Target: HPF/RaiA family ribosome-associated protein, from Acetobacteraceae.
Target sequence: MAIPVQTTFKGMDPSPAMEARIRDKAARLERFADFILRCHVTVEAPHRHHHQGNLYRARIEVDVPRGRIVAGNGGTQDHAHEDPYVALRDAFAAATRQLEDHVRKLGGAVKHHEPGLVPGRIARFVAGEDYGFITLEGGQEVYFHRNSVVGNGFAQLRVGDHVRVAVSEGEKGPQASAVHRVGG
Starting binder sequence: DDEFEKELEKLFADFKAAPGGGDPKEARKAFKKFRKILSKNPGKPISRSFILEFLDLLYEFLRKR
Every structure and every binding outcome below was computed from predicted interfaces; none has been measured in a laboratory.

Step 1. The parent sequence, meaning the best design so far, is the starting binder. Does F31H/D56E/L57Y leave its binding affinity intact?

Prediction: No, computed affinity drops sharply. In the parent, the binder's F31, on helix 2, nestles against the target's F35, I36 and L37. D56, on helix 3, hydrogen-bonds through its side chain to the backbone of the target's R66, while L57 has no steady contact. With the swaps in place, the model cannot settle on a placement for the binder, so the new contacts are unknown. One plausible contributor is H31, a more polar ring put where a greasy one met a largely greasy patch. The three swaps came together, so none can be blamed alone. The parent stays.

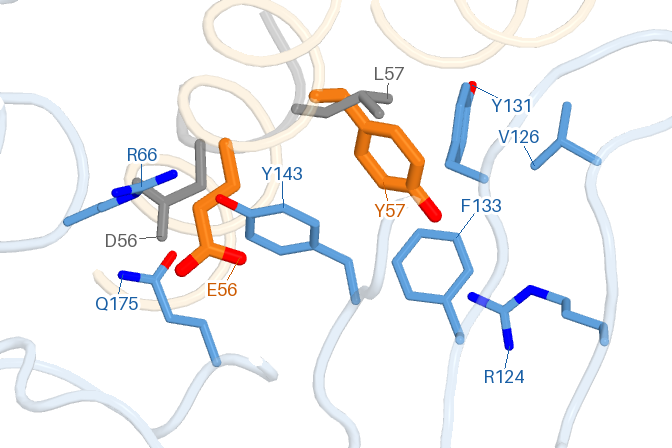
Close-up of D56E and L57Y, with the old side chains in gray, the new ones in orange and target residues, including R66, F133 and Y143, in blue. Dashes in these pictures mark polar contacts in a single prediction; some don't hold up in repeat predictions, and the text doesn't count them.

Step 2. Is the A18L/R35E/F61M variant a poorer binder of the target than the parent sequence?

Prediction: Yes, a far poorer binder is expected. R35 sits on the binder's helix 2 and does several jobs in the parent: it forms a salt bridge with the target's E30, hydrogen-bonds to the backbone of M1 and I36, and lies against M1, I3 and P4. A18 and F61 have no steady contact with the target. The variant gives no dependable placement. R35E turns a positive charge into a negative one, which would probably repel E30 where the parent attracted it. That fits the large drop, although the other two swaps were not tested separately. The parent is unchanged.

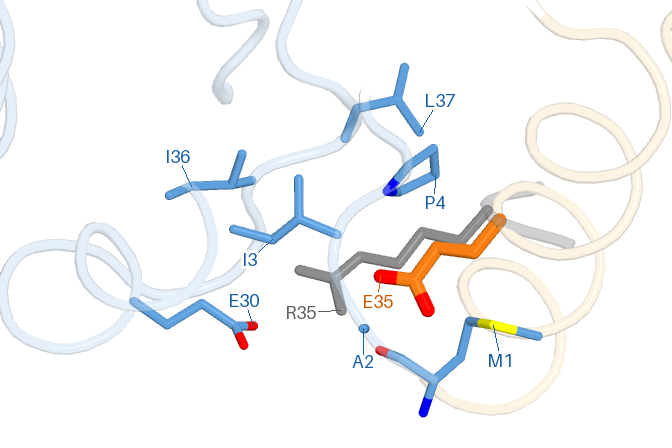
Close-up of R35E, with the target's M1, A2, I3, P4, E30, I36 and L37 drawn.

Step 3. Explain what Y59R does to the binding of the binder.

Prediction: It impairs modelled binding severely. This is a single swap, so the effect belongs to position 59. In the parent, Y59 on helix 3 lays its aromatic ring among the target's F35, P65, R66 and L106. With arginine there, no trustworthy placement emerges. The likely reason is charge: R59 would bring a positive group close to the target's own positive R66, and it gives up the ring that suited the greasy neighbors. The parent carries on as before.

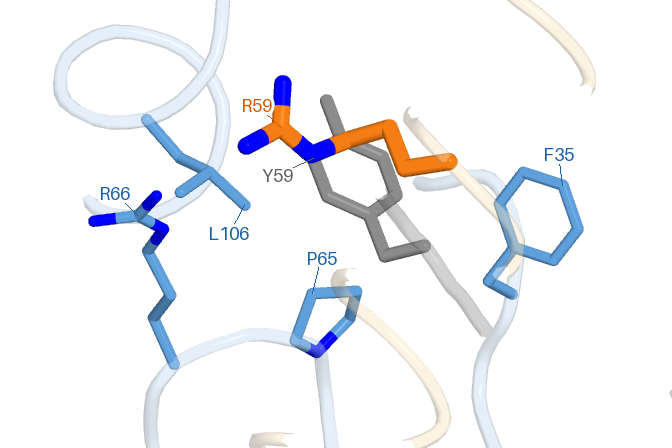
Close-up of Y59R, with the target's F35, P65, R66 and L106 drawn.

Step 4. Good or bad for binding: F31L/Y59W/E60Q?

Prediction: Bad; the variant is expected to bind less well than the parent. This time there is a placement to inspect, though the binder has shifted. F31 touched the target's F35, I36 and L37; L31 keeps only F35. W59 still meets F35, P65 and L106 but loses R66. E60, on helix 3, formed a salt bridge with R66, whereas Q60 makes only glancing contact with R66, V167 and S177. K36 also lets go of the target's M1. Glutamine has no charge, so losing the salt bridge probably hurts, but the three swaps cannot be separated. The parent is kept.

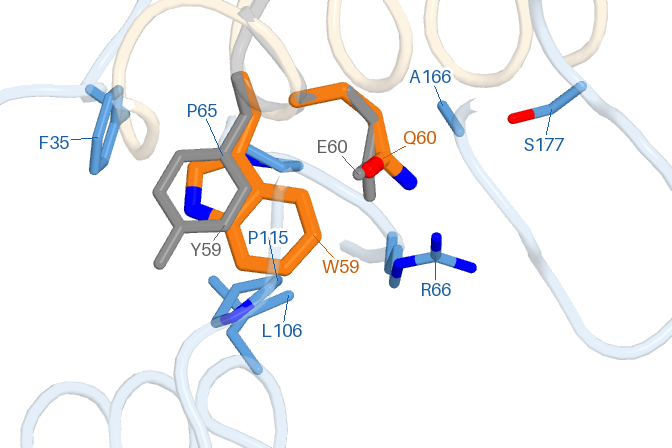
Close-up of Y59W and E60Q, with target residues including F35, P65, R66 and L106 drawn.

Step 5. Does R35K/L62Y/K64M strengthen the binding of the binder to the target?

Prediction: No, computed binding gets much weaker. R35 holds the target's E30 by a salt bridge and the backbone of M1 and I36 by hydrogen bonds. L62, on helix 3, rests on the target's F35, and K64 has no steady contact. After the swaps the model offers no reliable placement. R35K keeps the positive charge, so charge alone may not be enough at this position: lysine has fewer hydrogen-bonding groups than arginine and perhaps cannot do all the same work. L62Y or K64M may share the blame. The parent remains the starting binder.

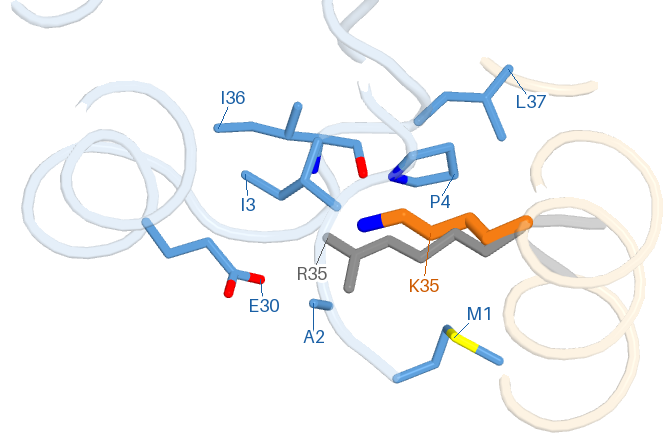
Close-up of R35K, with the target's M1, A2, I3, P4, E30, I36 and L37 drawn.

Step 6. Tag the R48Y variant with one of: better, worse, tie.

Prediction: Better. In the parent, R48 at the helix 3 end of the interface lies against the target's R68, two positive charges side by side. Y48 still lies against R68, and its side chain now hydrogen-bonds to the R68 backbone. The binder shifts a little in the model. The gain probably comes from removing a like-charge clash while adding a polar group that can bond. R48Y is carried forward, and the binder containing it becomes the parent sequence.

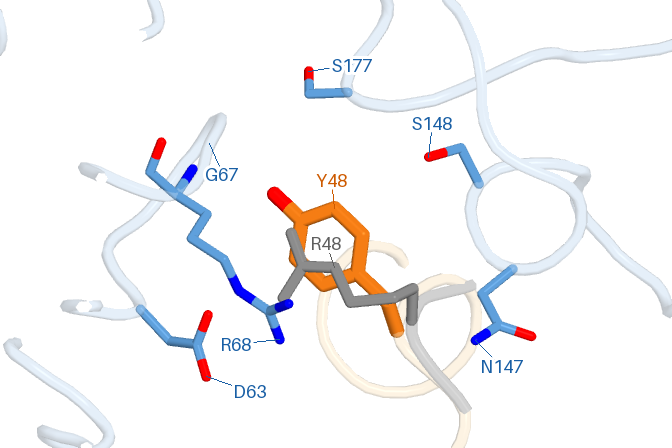
Close-up of R48Y, with target residues including D63, G67 and R68 drawn.

Step 7. Does E9Q/G20A/K32Q leave the binding affinity of the new parent intact?

Prediction: No, affinity is expected to drop. E9 and G20, both on helix 1, have no steady contact with the target before or after. K32, on helix 2, has none either, and Q32 merely brushes the target's M1. The binder shifts again, and two contacts appear elsewhere: R35 reaches A2, and Y59 reaches R66. On paper that looks like a small gain, so the contacts do not explain the drop, and the three swaps cannot be told apart. The parent with Y48 stands.

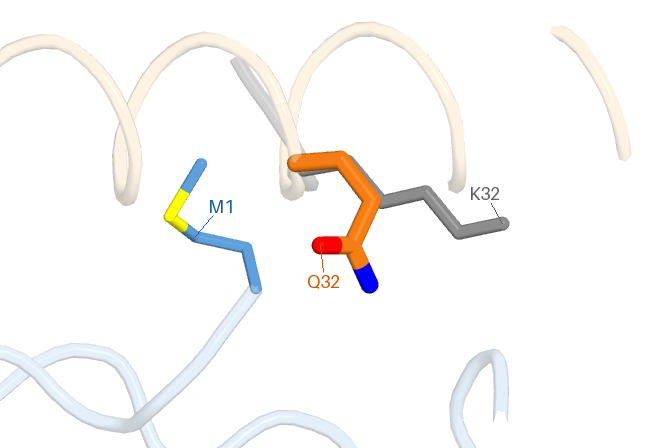
Close-up of K32Q, with the target's M1 drawn.

Step 8. Is the S39I/S49N/L55W variant a poorer binder than the parent sequence?

Prediction: Yes, far poorer by the model's estimate. L55, on helix 3, fits against the target's L37, V64 and P65. S39, on helix 2, touches P4, and S49, on helix 3, only grazes V150. The variant has no placement worth trusting. Tryptophan is much larger than leucine, so W55 may simply be too big for the space beside L37, V64 and P65. That remains a guess, because the two serine swaps came along with it. The parent does not change.

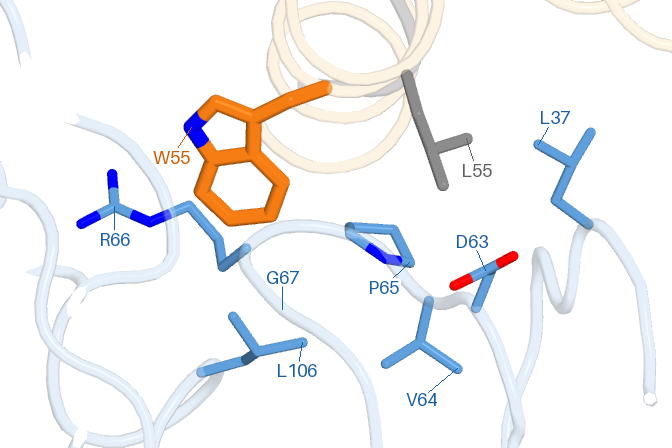
Close-up of L55W, with target residues including L37, D63, V64 and P65 drawn.

Step 9. Explain what F34M does to the binding of the binder.

Prediction: It impairs binding strongly, as modelled. F34, on helix 2, rests on the target's L37, and M34 still does. Around it the binder shifts: L38 loses its contact with the target's R38, while I46 gains one and the backbone of K44 hydrogen-bonds to R38. This tally does not account for so large a drop. Methionine is greasy but has no aromatic ring, so the ring itself may matter here. The swap was made alone, so the loss does belong to position 34. The parent is retained.

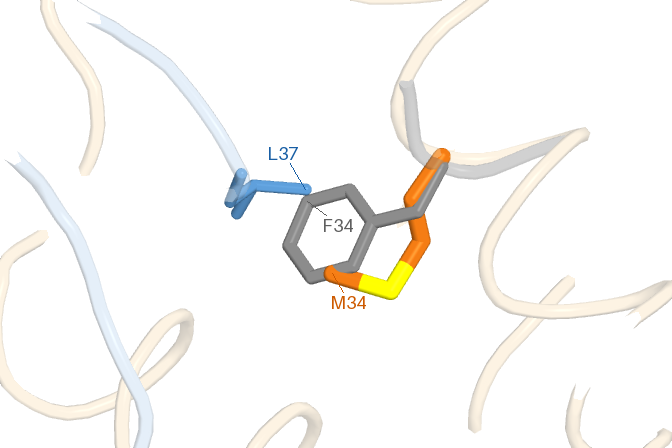
Close-up of F34M, with the target's L37 drawn.

Step 10. Good or bad for binding: P19I/K32Q/E60D?

Prediction: Good; the variant is expected to bind better than the parent. P19, on helix 1, has no steady contact, and neither does I19. Q32 now hydrogen-bonds through its side chain to the backbone of the target's M1. E60 had lost its hold on the target in this parent, and D60 forms a salt bridge with R66. The binder shifts: R35 gains A2, L55 gains D63 and L58 gains F35, while K36 loses M1 and Y59 loses F35. The new pairing of opposite charges at D60 probably helps, but the credit belongs to the set. K32Q also appeared in the losing trio of step 7, so it is no sure gain by itself. All three swaps are carried forward in a new parent.

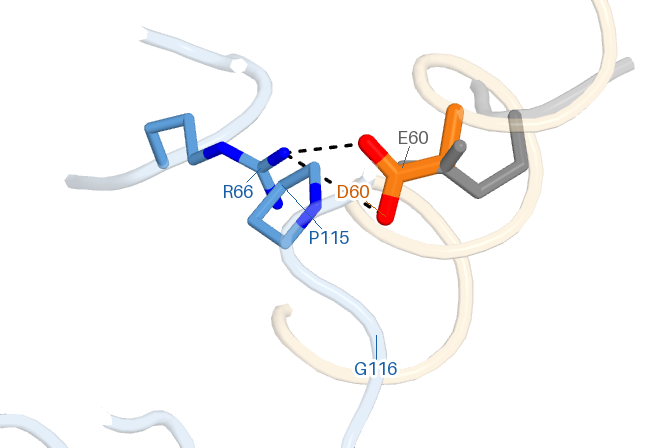
Close-up of E60D, with the target's R66, P115 and G116 drawn.

Step 11. Does D56N strengthen the binding of the binder to the target?

Prediction: No, binding stays about the same. In the current parent, D56 lies against the target's R66, hydrogen-bonds to its backbone and forms a salt bridge with it. N56 has no charge, so the salt bridge goes, but the contact and the hydrogen bond stay. Those two may be what counts most here, perhaps because D60 still offers R66 a negative partner. The parent keeps D56.

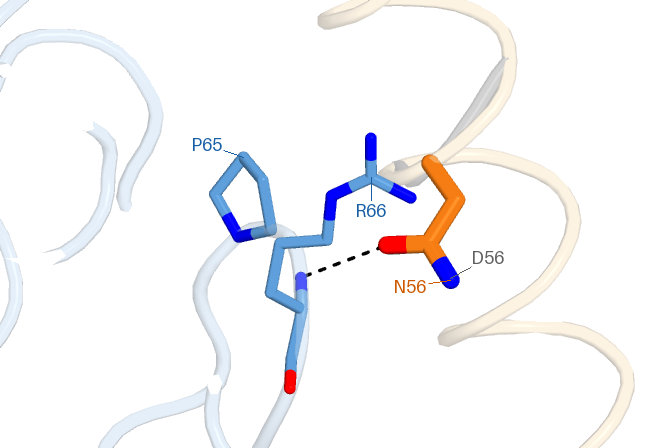
Close-up of D56N, with the target's P65 and R66 drawn.

Step 12. Tag the L38M variant with one of: better, worse, tie.

Prediction: Worse. L38, on helix 2, touches the target's P4, L37 and R38, and M38 touches the same three. K36 even regains M1. The contact list therefore gives no reason for the loss. Methionine's side chain is more flexible than leucine's, so it may be held less firmly, but that is only an inference. The parent keeps L38.

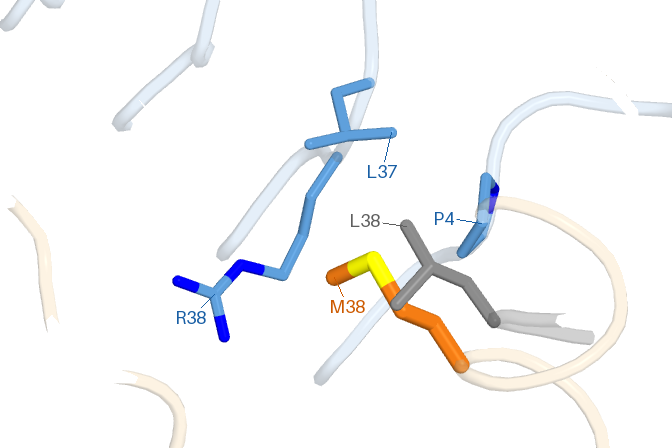
Close-up of L38M, with the target's P4, L37 and R38 drawn.

Step 13. Does D56Q leave the binding affinity of the binder intact?

Prediction: No, computed affinity drops. D56 has the hydrogen bond, the close contact and the salt bridge with the target's R66 described in step 11. Q56 has no steady contact with the target at all. Glutamine carries the same amide group as asparagine on a longer side chain, so the extra length probably spoils the fit that N56 kept. The parent holds.

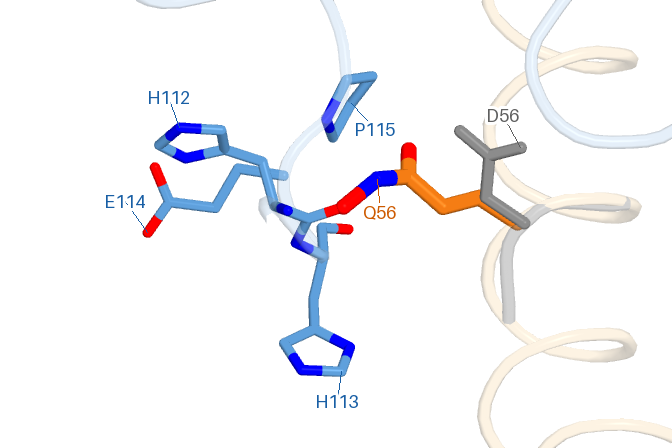
Close-up of D56Q, with the target's H112, H113, E114 and P115 drawn.

Step 14. Is the L38Q/Y48W/S49T variant a poorer binder than the parent sequence?

Prediction: Yes, a far poorer one is expected. L38 touches the target's P4, L37 and R38. Y48 lies against R68 and hydrogen-bonds to the backbone of G67 and R68, and S49 has no steady contact. The variant yields no believable placement. L38Q puts a polar side chain beside greasy P4 and L37, a likely cost, but Y48W may contribute and the swaps were not separated. The parent is unaltered.

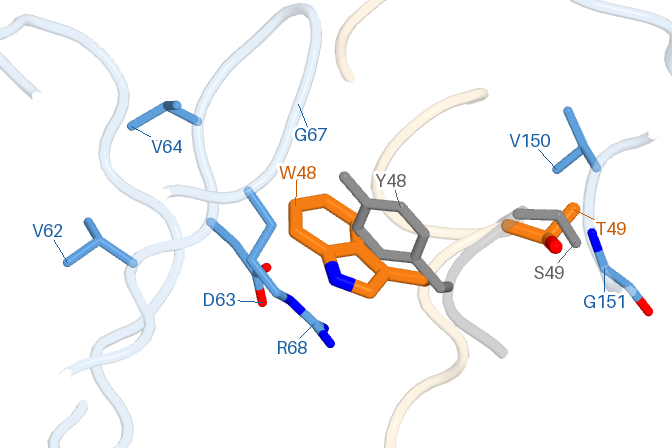
Close-up of Y48W and S49T, with target residues including D63, V64, G67 and R68 drawn.

Step 15. Explain what K16Q does to the binding of the binder.

Prediction: It leaves modelled binding essentially unchanged. K16, on helix 1, has no steady contact with the target, and neither does Q16. Losing a positive charge here appears to matter little, presumably because no target residue is near enough to feel it strongly. The parent keeps K16.

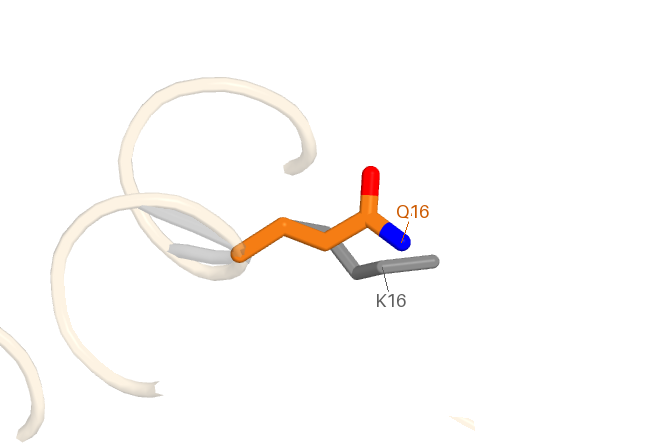
Close-up of K16Q, with no target residue close enough to be drawn.

Step 16. Good or bad for binding: G20A?

Prediction: Neither good nor bad; the two are expected to bind about equally. G20, on helix 1, has no steady contact with the target, and A20 has none. The swap adds a single methyl group away from the interface, which probably explains the tie. It also makes G20A a less likely culprit for the drop in step 7, though the parent was different then. The parent keeps G20.

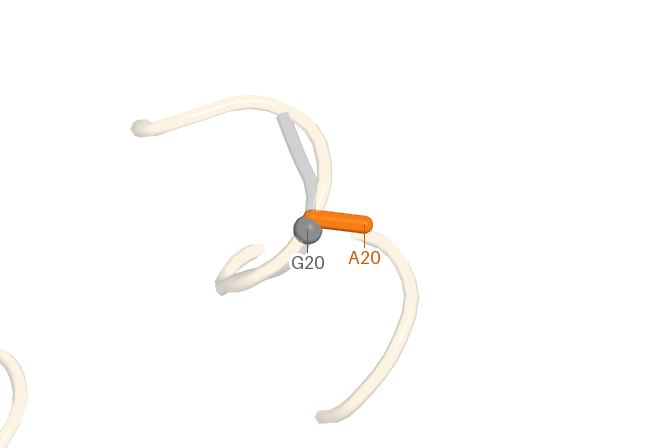
Close-up of G20A, with no target residue close enough to be drawn.

The best design is therefore the parent from step 10, carrying P19I, K32Q, R48Y and E60D, and it is predicted to bind far better than the starting binder.
Final binder sequence: DDEFEKELEKLFADFKAAIGGGDPKEARKAFQKFRKILSKNPGKPISYSFILEFLDLLYDFLRKR

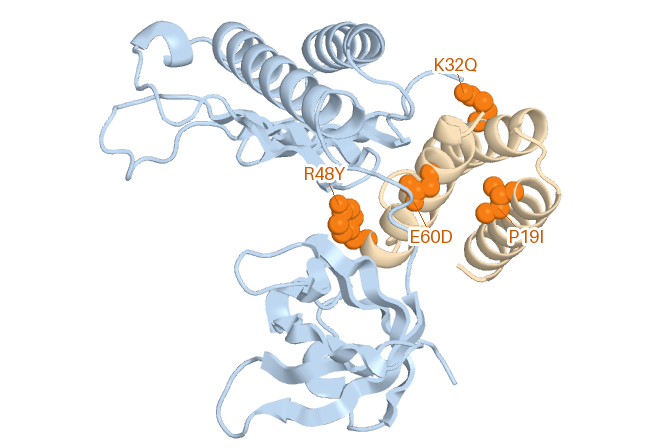
The whole final complex, with the target in pale blue, the binder in pale orange and the side chains that differ from the start as orange spheres.

What does this target want from a binder? The predictions favor two neighboring helices, 2 and 3, that combine a greasy core with well-placed charges.

On helix 2, they favor an aromatic ring at F34 against the target's L37, since F34M alone costs a great deal, and leucine at L38, where methionine alone is worse. F31 is best left as it is, though both swaps there came in losing groups. R35 looks valuable for holding E30 and the backbone of M1 and I36; glutamate and lysine each appeared only in groups that failed badly.

On helix 3, Y59 should not become arginine, which would face the positive R66. Tryptophan there is doubtful, having been tried only in a losing group. L55 and L62 suit the greasy surface around L37, V64, P65 and F35, and larger replacements came only in losing groups. Near R66, a short side chain that can hydrogen-bond suits position 56: aspartate and asparagine tie, while glutamine is worse. Aspartate at 60 adds a salt bridge with R66, but its benefit was never isolated. At 48, tyrosine beats arginine, because the target's R68 is already positive.

What to avoid, then, is positive charge facing R66 or R68, negative charge facing E30, and polar or oversized side chains in the greasy core. Positions 16 and 20 on helix 1 tolerate the single swaps tried, so they offer little to gain or lose.